# Designing a minibinder against FdhE

How do you grip a surface that is both greasy and acidic? This site on the bacterial formate dehydrogenase accessory protein FdhE mixes hydrophobic side chains with carboxylates, beside the edge of a β-strand. A binder has to cover the grease while giving the polar groups suitable partners.

Here is the target: MVAKSDWTEGYCPICGKEPKIGEIRKDEEGKRYLFCHQCGFKWYFYRIKCPFCGNDEQQSLAYFEVEGEERYRVDVCNKCWRYIKTVELPKSSEEPNMDVEDIATLHLDMIAYDEGYN

And here is our starting 94-residue minibinder: GERRRRRRERRRELFERARERIEEARKSTDPEEARELIIKVFIIFAAGFMSEDEFEDKLEKIRRALDRGNPEAIFEALERSLEYAEYPVRKHRV

Predicted starting complex, target first:
């Protein structure tokens, strides 16, 4: 499977499925990467854009976080009402196991659901 | 409103039940019992909040992680999730 270096879509370039979780790498000037929920493939995706509907109107994009838990945030789109959890990685961090990170943030899924996001 | 108050009360009850299962798993000397308690914690979290497809996907990933002999990472992840469940939420514009 050959990765597409010029891929700019929000869905997985390998299998076409939606992302499960993302990461922001501070040692790469805040670049965001998404991880496929099906195959786990990692790809770059512009941070000020909804990966689900393509909305890039900054005023309709937001995120929330739990006070005291700086590692995670929840990026939301107020156009399509989808959300994606995001791990904020400090400089020189090894790639975490995203299945573990997804489980470590179940409380964020519940909060997103309470707020009306899917 | 009443709807939001009831959702917060339900969430608090689910978290309390999950904490009880976590404490049982932490004290267990039987690895299979601890594994089943961890799975029960996840099921409690999923009660009424996840679609069937999302539930099955996450459950499969938990089972795979436990089968690979890394239950401590899953246990710690669930504990961390419960620790922050009651903390205030801050919202930001991008």

Every structure and effect you will see is computed, with no experiment to confirm it. Each round makes substitutions in the best binder so far, which we call the parent.

## Round 1: R11->Y and V94->Q

Binder R11 touches target M110 and pairs with D114, while the binder's last residue, V94, rests on target I48, L61 and A62. So here's the deal with this variant: it is predicted to bind better, and it becomes the parent.

Y11 finds no steady contact. Q94 keeps the valine's contacts, reaches target Y63 and hydrogen-bonds to R73 and D75. That amide is the likelier source of the gain, though we cannot separate the two changes.

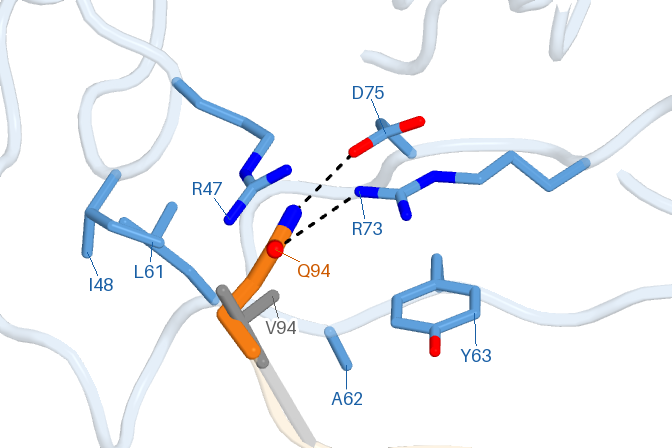
V94->Q near target Y63, R73 and D75, with the old side chain gray, the new one orange and target residues blue. Here and below, any dashes link polar atoms that lie close in one sampled model; some don't hold up in repeat predictions, and the text doesn't count them.

## Round 2: G69->Y and Y84->R

Binder loop residue G69 has no steady contact; Y84, in the fourth helix, touches target H107, M110, I111 and D114. Relative to the parent, the pair makes a better predicted binder, so we keep both.

Y69 lies against target N97 and D99, hydrogen-bonding to the latter. R84 stays on target H107 and forms a salt bridge with E69. Either new partnership with an acid could help.

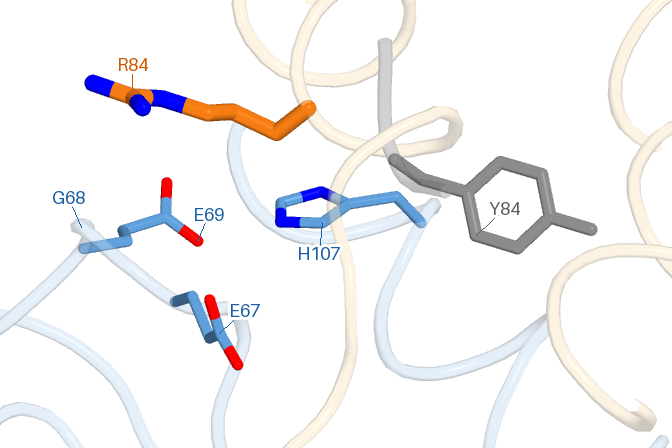
Y84->R near target E69 and H107, with the old binder laid onto the new pose.

## Round 3: A77->R and R84->A

Binder A77, also in the fourth helix, sits against target I103 and A104; R84 contacts target E69 and H107. These substitutions appear, in the model, to impair binding severely. The parent stays.

R77 reaches target Y72 and E101 but leaves I103 and approaches the positive R71. A84 loses the salt bridge. Bulk in a snug spot and the missing charge are both suspects.

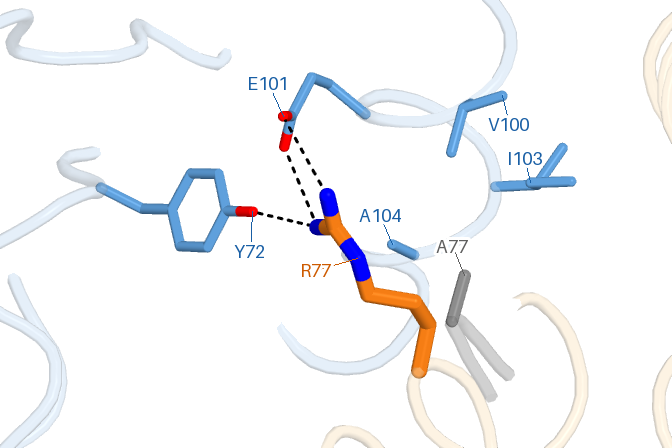
A77->R among target Y72, E101, I103 and A104.

## Round 4: L78->F and H92->W

Binder L78 touches target I103, and H92, in the binder's strand, pairs with the backbone of target Y63 and hydrogen-bonds to E65. Built from the parent, this variant is the weaker predicted binder, and we drop it.

F78 adds target L106, and W92 spreads across F64, V76 and Y117. But the histidine's hydrogen bonds go, and the strand pairing shifts by one residue, which may outweigh the added packing.

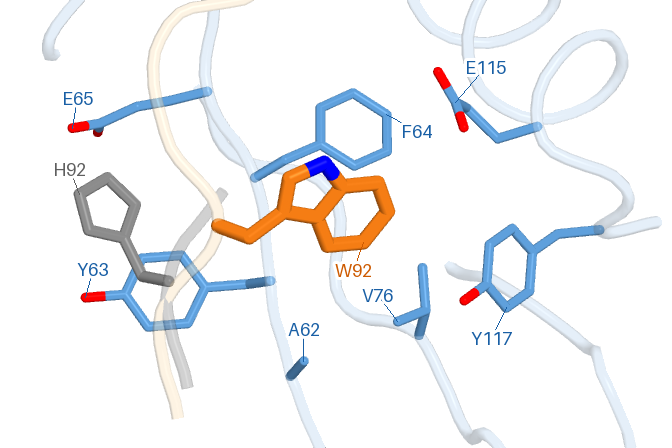
H92->W with target Y63, F64, E65, V76 and Y117.

## Round 5: Y11->F and R84->K

In this parent, binder Y11 rests on target M110, and R84 contacts target E69 and H107. The variant versus the parent: weaker by prediction, so we move on without it.

Both new residues keep those contacts, salt bridge included. Some bridges from the binder's first helix rearrange, but the contacts offer no clear explanation.

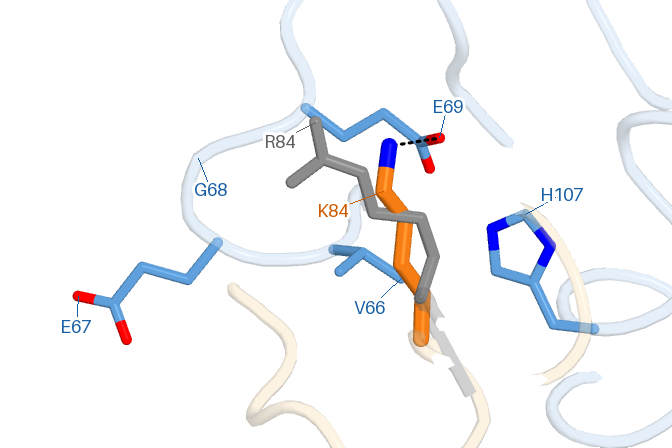
R84->K beside target E69 and H107.

## Round 6: L78->V and Y87->A

Binder L78 leans on target I103, and loop residue Y87 on target V66. Changing them leaves a much weaker predicted binder, which we discard.

The shorter side chains only graze those partners. Presumably both hydrophobic patches are now less well covered.

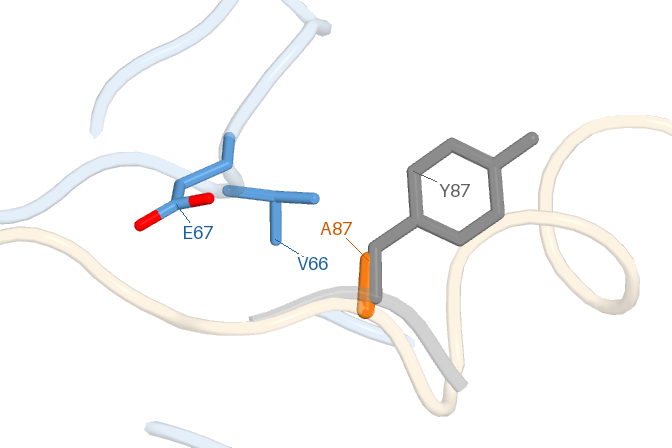
Y87->A near target V66 and E67.

## Round 7: K58->Y and R90->K

Binder K58, in the third helix, bridges target D102 and D109 and touches L106. Binder R90 pairs with target E65 through both backbone and charge. Here's the deal this time: predicted binding is far worse, and the parent stands.

K90 preserves the arginine's interactions, whereas Y58 loses both bridges and hardly reaches target L106. That points toward the lost positive charge.

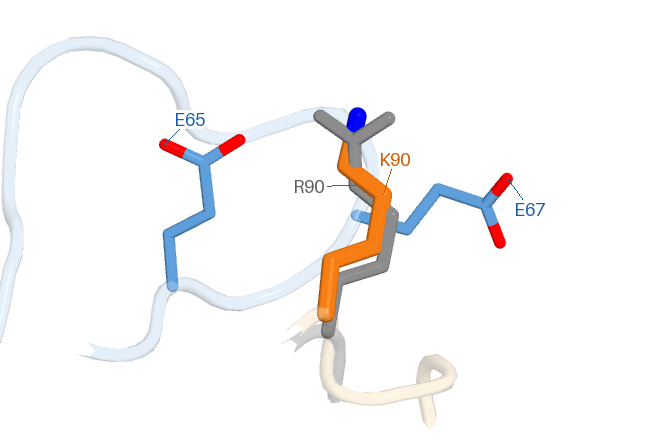
R90->K alongside target E65 and E67.

## Round 8: R3->I and K58->E

Binder R3, in the first helix, pairs with target E115, and K58 with target D102 and D109. Relative to the parent, this is a poorer predicted binder, and it goes no further.

I3 makes no lasting contact. E58 finds target K20 but puts a negative charge near D102. Giving up cations beside these acids probably costs more than the new bridge returns.

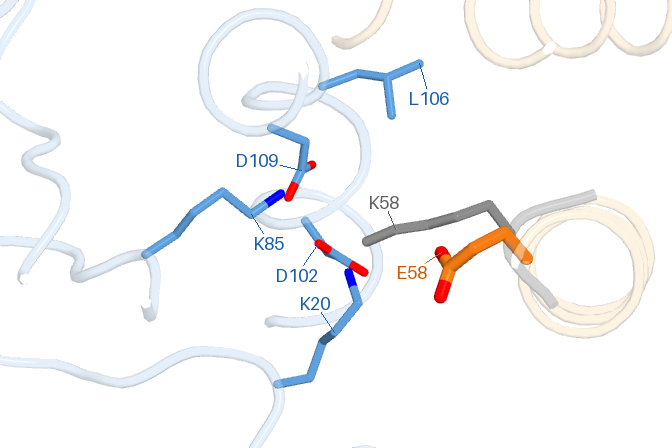
K58->E among target K20, K85, D102 and D109.

## Round 9: S81->Q and Q94->L

Binder S81, in the fourth helix, hydrogen-bonds to target H107 and the nearby backbone; Q94 bonds to target R73 and D75. The pair appears to damage predicted binding badly, so we keep the parent.

The model cannot place this variant reliably, so we have no new contacts to read. Glutamine may be too long for the serine's niche, and leucine's side chain cannot hydrogen-bond.

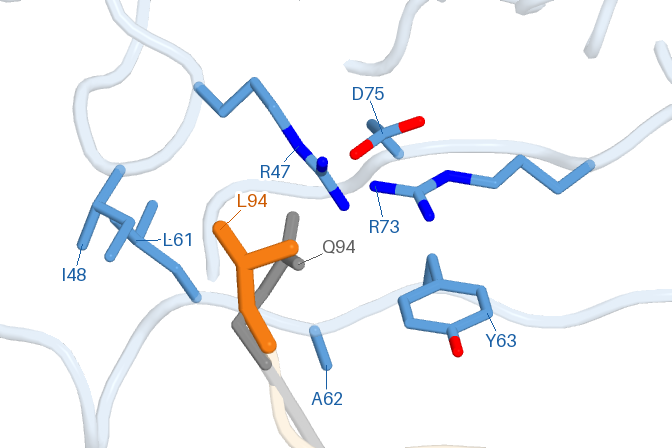
Q94->L with target I48, L61, R73 and D75.

## Round 10: F49->L and A77->R

Binder loop residue F49 covers target D109, M110 and Y113, while A77 meets target I103 and A104. Made from the parent, this variant is by far the weaker in prediction, and is set aside.

L49 retains only target M110. R77 again leaves target I103 and nears R71. Two large losses now share this arginine, which makes it suspect, though it never appears alone.

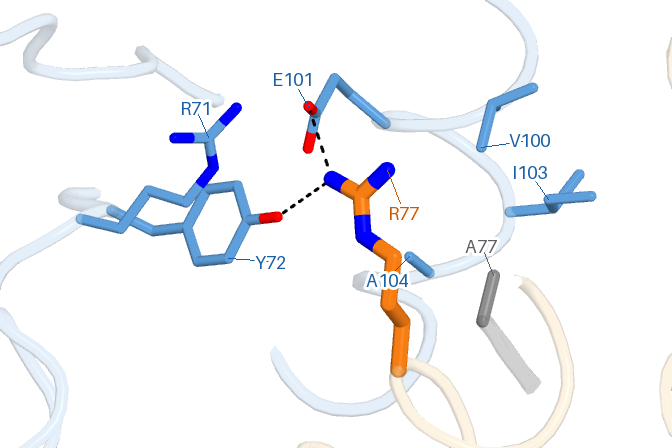
A77->R near target R71, Y72, E101 and I103.

## Round 11: K58->Y and Y87->T

We return to binder K58, between target D102 and D109, and binder Y87, on target V66. Against the parent: far weaker predicted binding, so neither change stays.

Y58 touches target L106, and T87 touches V66 and E67. Packing survives but the lysine's bridges do not, again suggesting that charge matters at binder position 58.

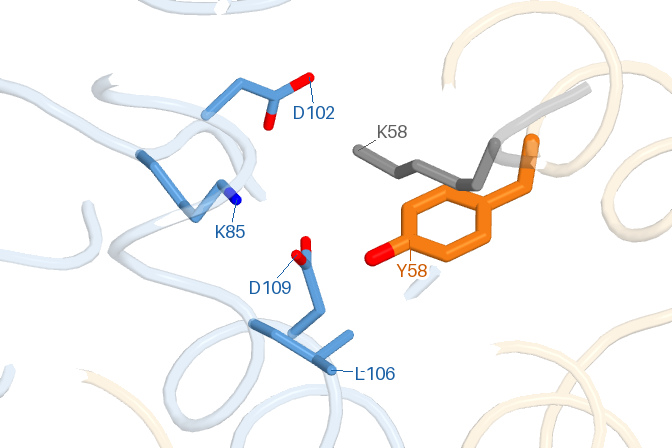
K58->Y among target D102, L106 and D109.

## Round 12: Y69->R and R90->Q

Binder Y69 contacts target N97 and D99, and R90 has a salt bridge to target E65. The substitutions leave a weaker predicted binder, and the parent carries on.

R69 touches only target N97, making no bridge to D99. Q90 keeps the backbone pairing but lacks the charge. Either loss could account for the decline.

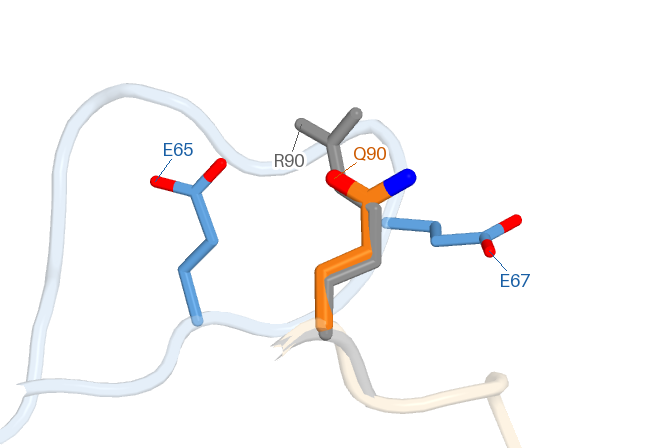
R90->Q beside target E65 and E67.

## Round 13: R3->S and L78->F

Binder R3 pairs with target E115, and L78 touches target I103. The deal here is much worse predicted binding, so we pass.

S3 loses the bridge, while F78 again adds target L106. As in round 4, the larger ring comes with a loss, though its partner substitution may be responsible.

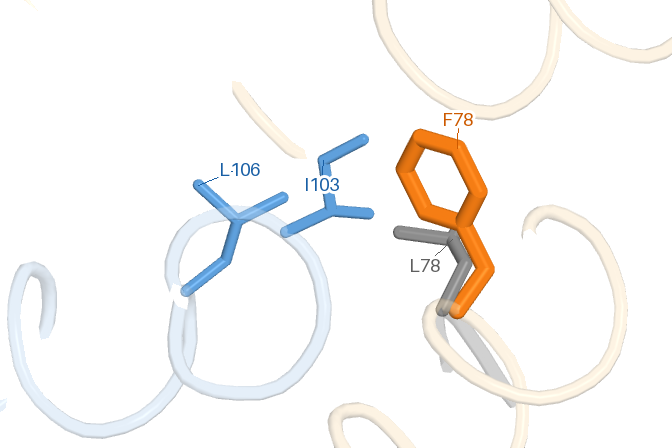
L78->F against target I103 and L106.

## Round 14: F49->S and E54->R

Binder F49 covers target D109, M110 and Y113; E54, in the third helix, hydrogen-bonds to that same Y113. Relative to the parent, the pair gives a better predicted binder, and we adopt it.

S49 keeps only target M110. R54 lies against target Y83 and hydrogen-bonds to it, despite the nearby R82, and binder S51 gains a bond to target N118. Swapping an acid for a base may suit this acidic surface, but neither change is tested alone.

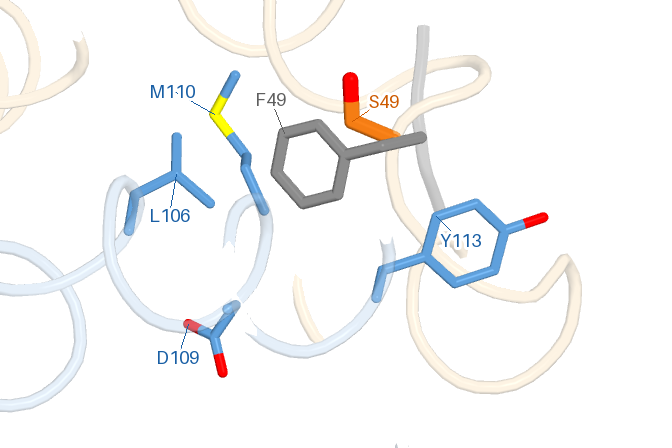
F49->S with target D109, M110 and Y113.

## Round 15: Y11->K and R90->M

Binder Y11 rests on target M110, while R90 pairs with the backbone of target E65 and touches E67. These changes appear to weaken binding in the model, so the new parent stays.

K11 only brushes target M110. M90 contacts target F64 and I111 instead, and its backbone bond is gone. Perhaps the greasy side chain pulls the strand out of place.

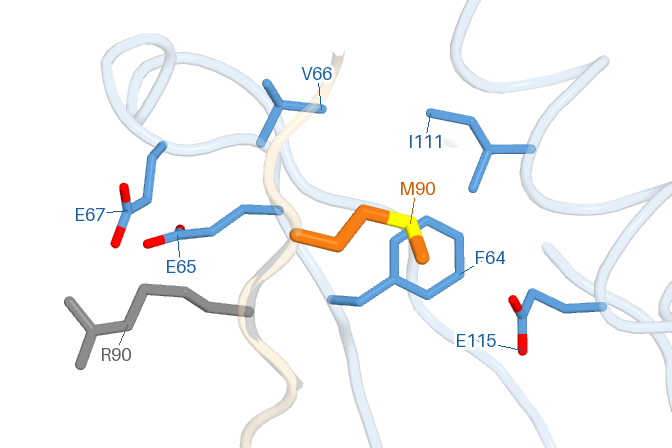
R90->M among target F64, E65, E67 and I111.

## Round 16: S81->K and R84->N

Binder S81 hydrogen-bonds to target H107 and the backbone of A104, L106 and H107; R84 also touches that histidine. Built from the parent, this variant is predicted to be much the weaker, and we drop it.

Again no trustworthy pose emerges. Both variants that enlarge S81 end this way, hinting that there is little room, although each carries a second change.

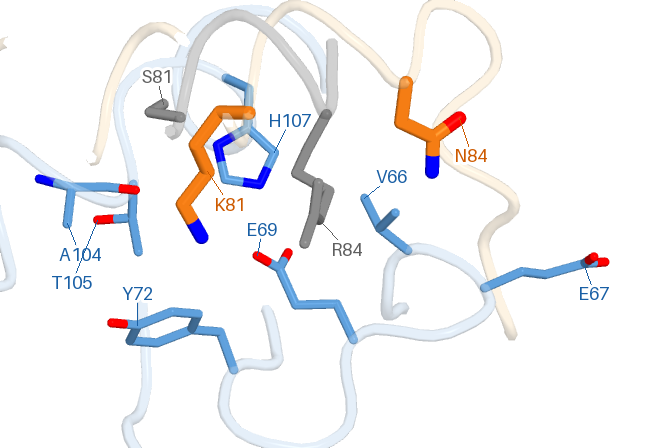
S81->K and R84->N near target A104 and H107, with the variant laid onto the earlier design's pose.

## Round 17: K61->R and A85->V

Binder K61, in the third helix, just grazes target H37, as A85 in the fourth does target H107 and I111. Compared with the parent: weaker predicted binding, so neither is kept.

R61 bonds to the backbone of target H37 but nears the positive K20, and V85 settles on target H107. Repulsion or crowding is possible, but the contacts don't decide it.

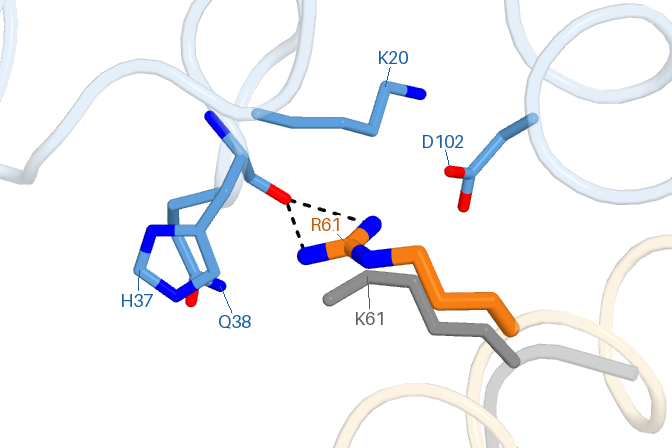
K61->R near target K20, H37 and D102.

## What this target wants

The best design comes from round 14 and carries R11->Y, F49->S, E54->R, G69->Y, Y84->R and V94->Q. It is predicted to bind far better than the start, with a confidently modelled interface.

Its sequence is: GERRRRRRERYRELFERARERIEEARKSTDPEEARELIIKVFIIFAAGSMSEDRFEDKLEKIRRALDRYNPEAIFEALERSLERAEYPVRKHRQ

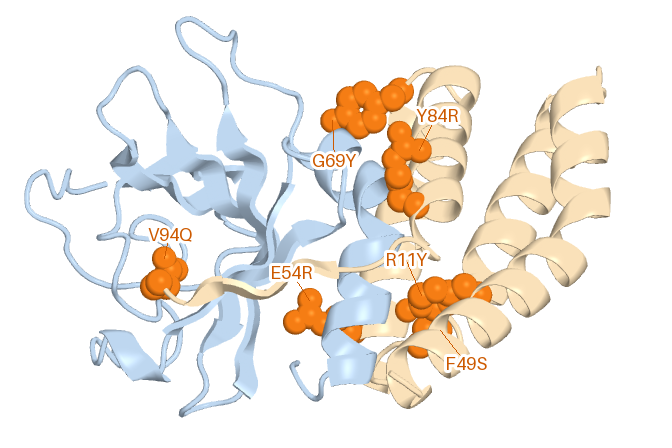
The final complex, with the target pale blue, the binder pale orange and side chains that differ from the start as orange spheres.

So what do the predictions favor? Remember that the substitutions came in pairs, so each preference is an inference.

They favor cations facing the acids: binder K58 at target D102 and D109, and binder R3 and R7 toward target E115 and D114. Arginines at binder positions 54 and 84 lie on target Y83 and H107. Hydrophobic cover comes from binder Y11 and F45 on target M110, F42 on target L106, I62 and I74 on target I103, and Y87 on target V66.

They favor small residues where the helices meet, with binder A77 on target A104 and S81 bonded around target H107. They also favor an intact strand pairing through binder R90 and H92, with hydrogen-bonding side chains at binder Q94 and Y69 for target D75 and D99.

Avoid enlarging binder positions 77 and 81, resizing L78, shrinking Y87, removing the charge at 58 or disturbing the strand. Extra packing alone is no assurance of better predicted binding.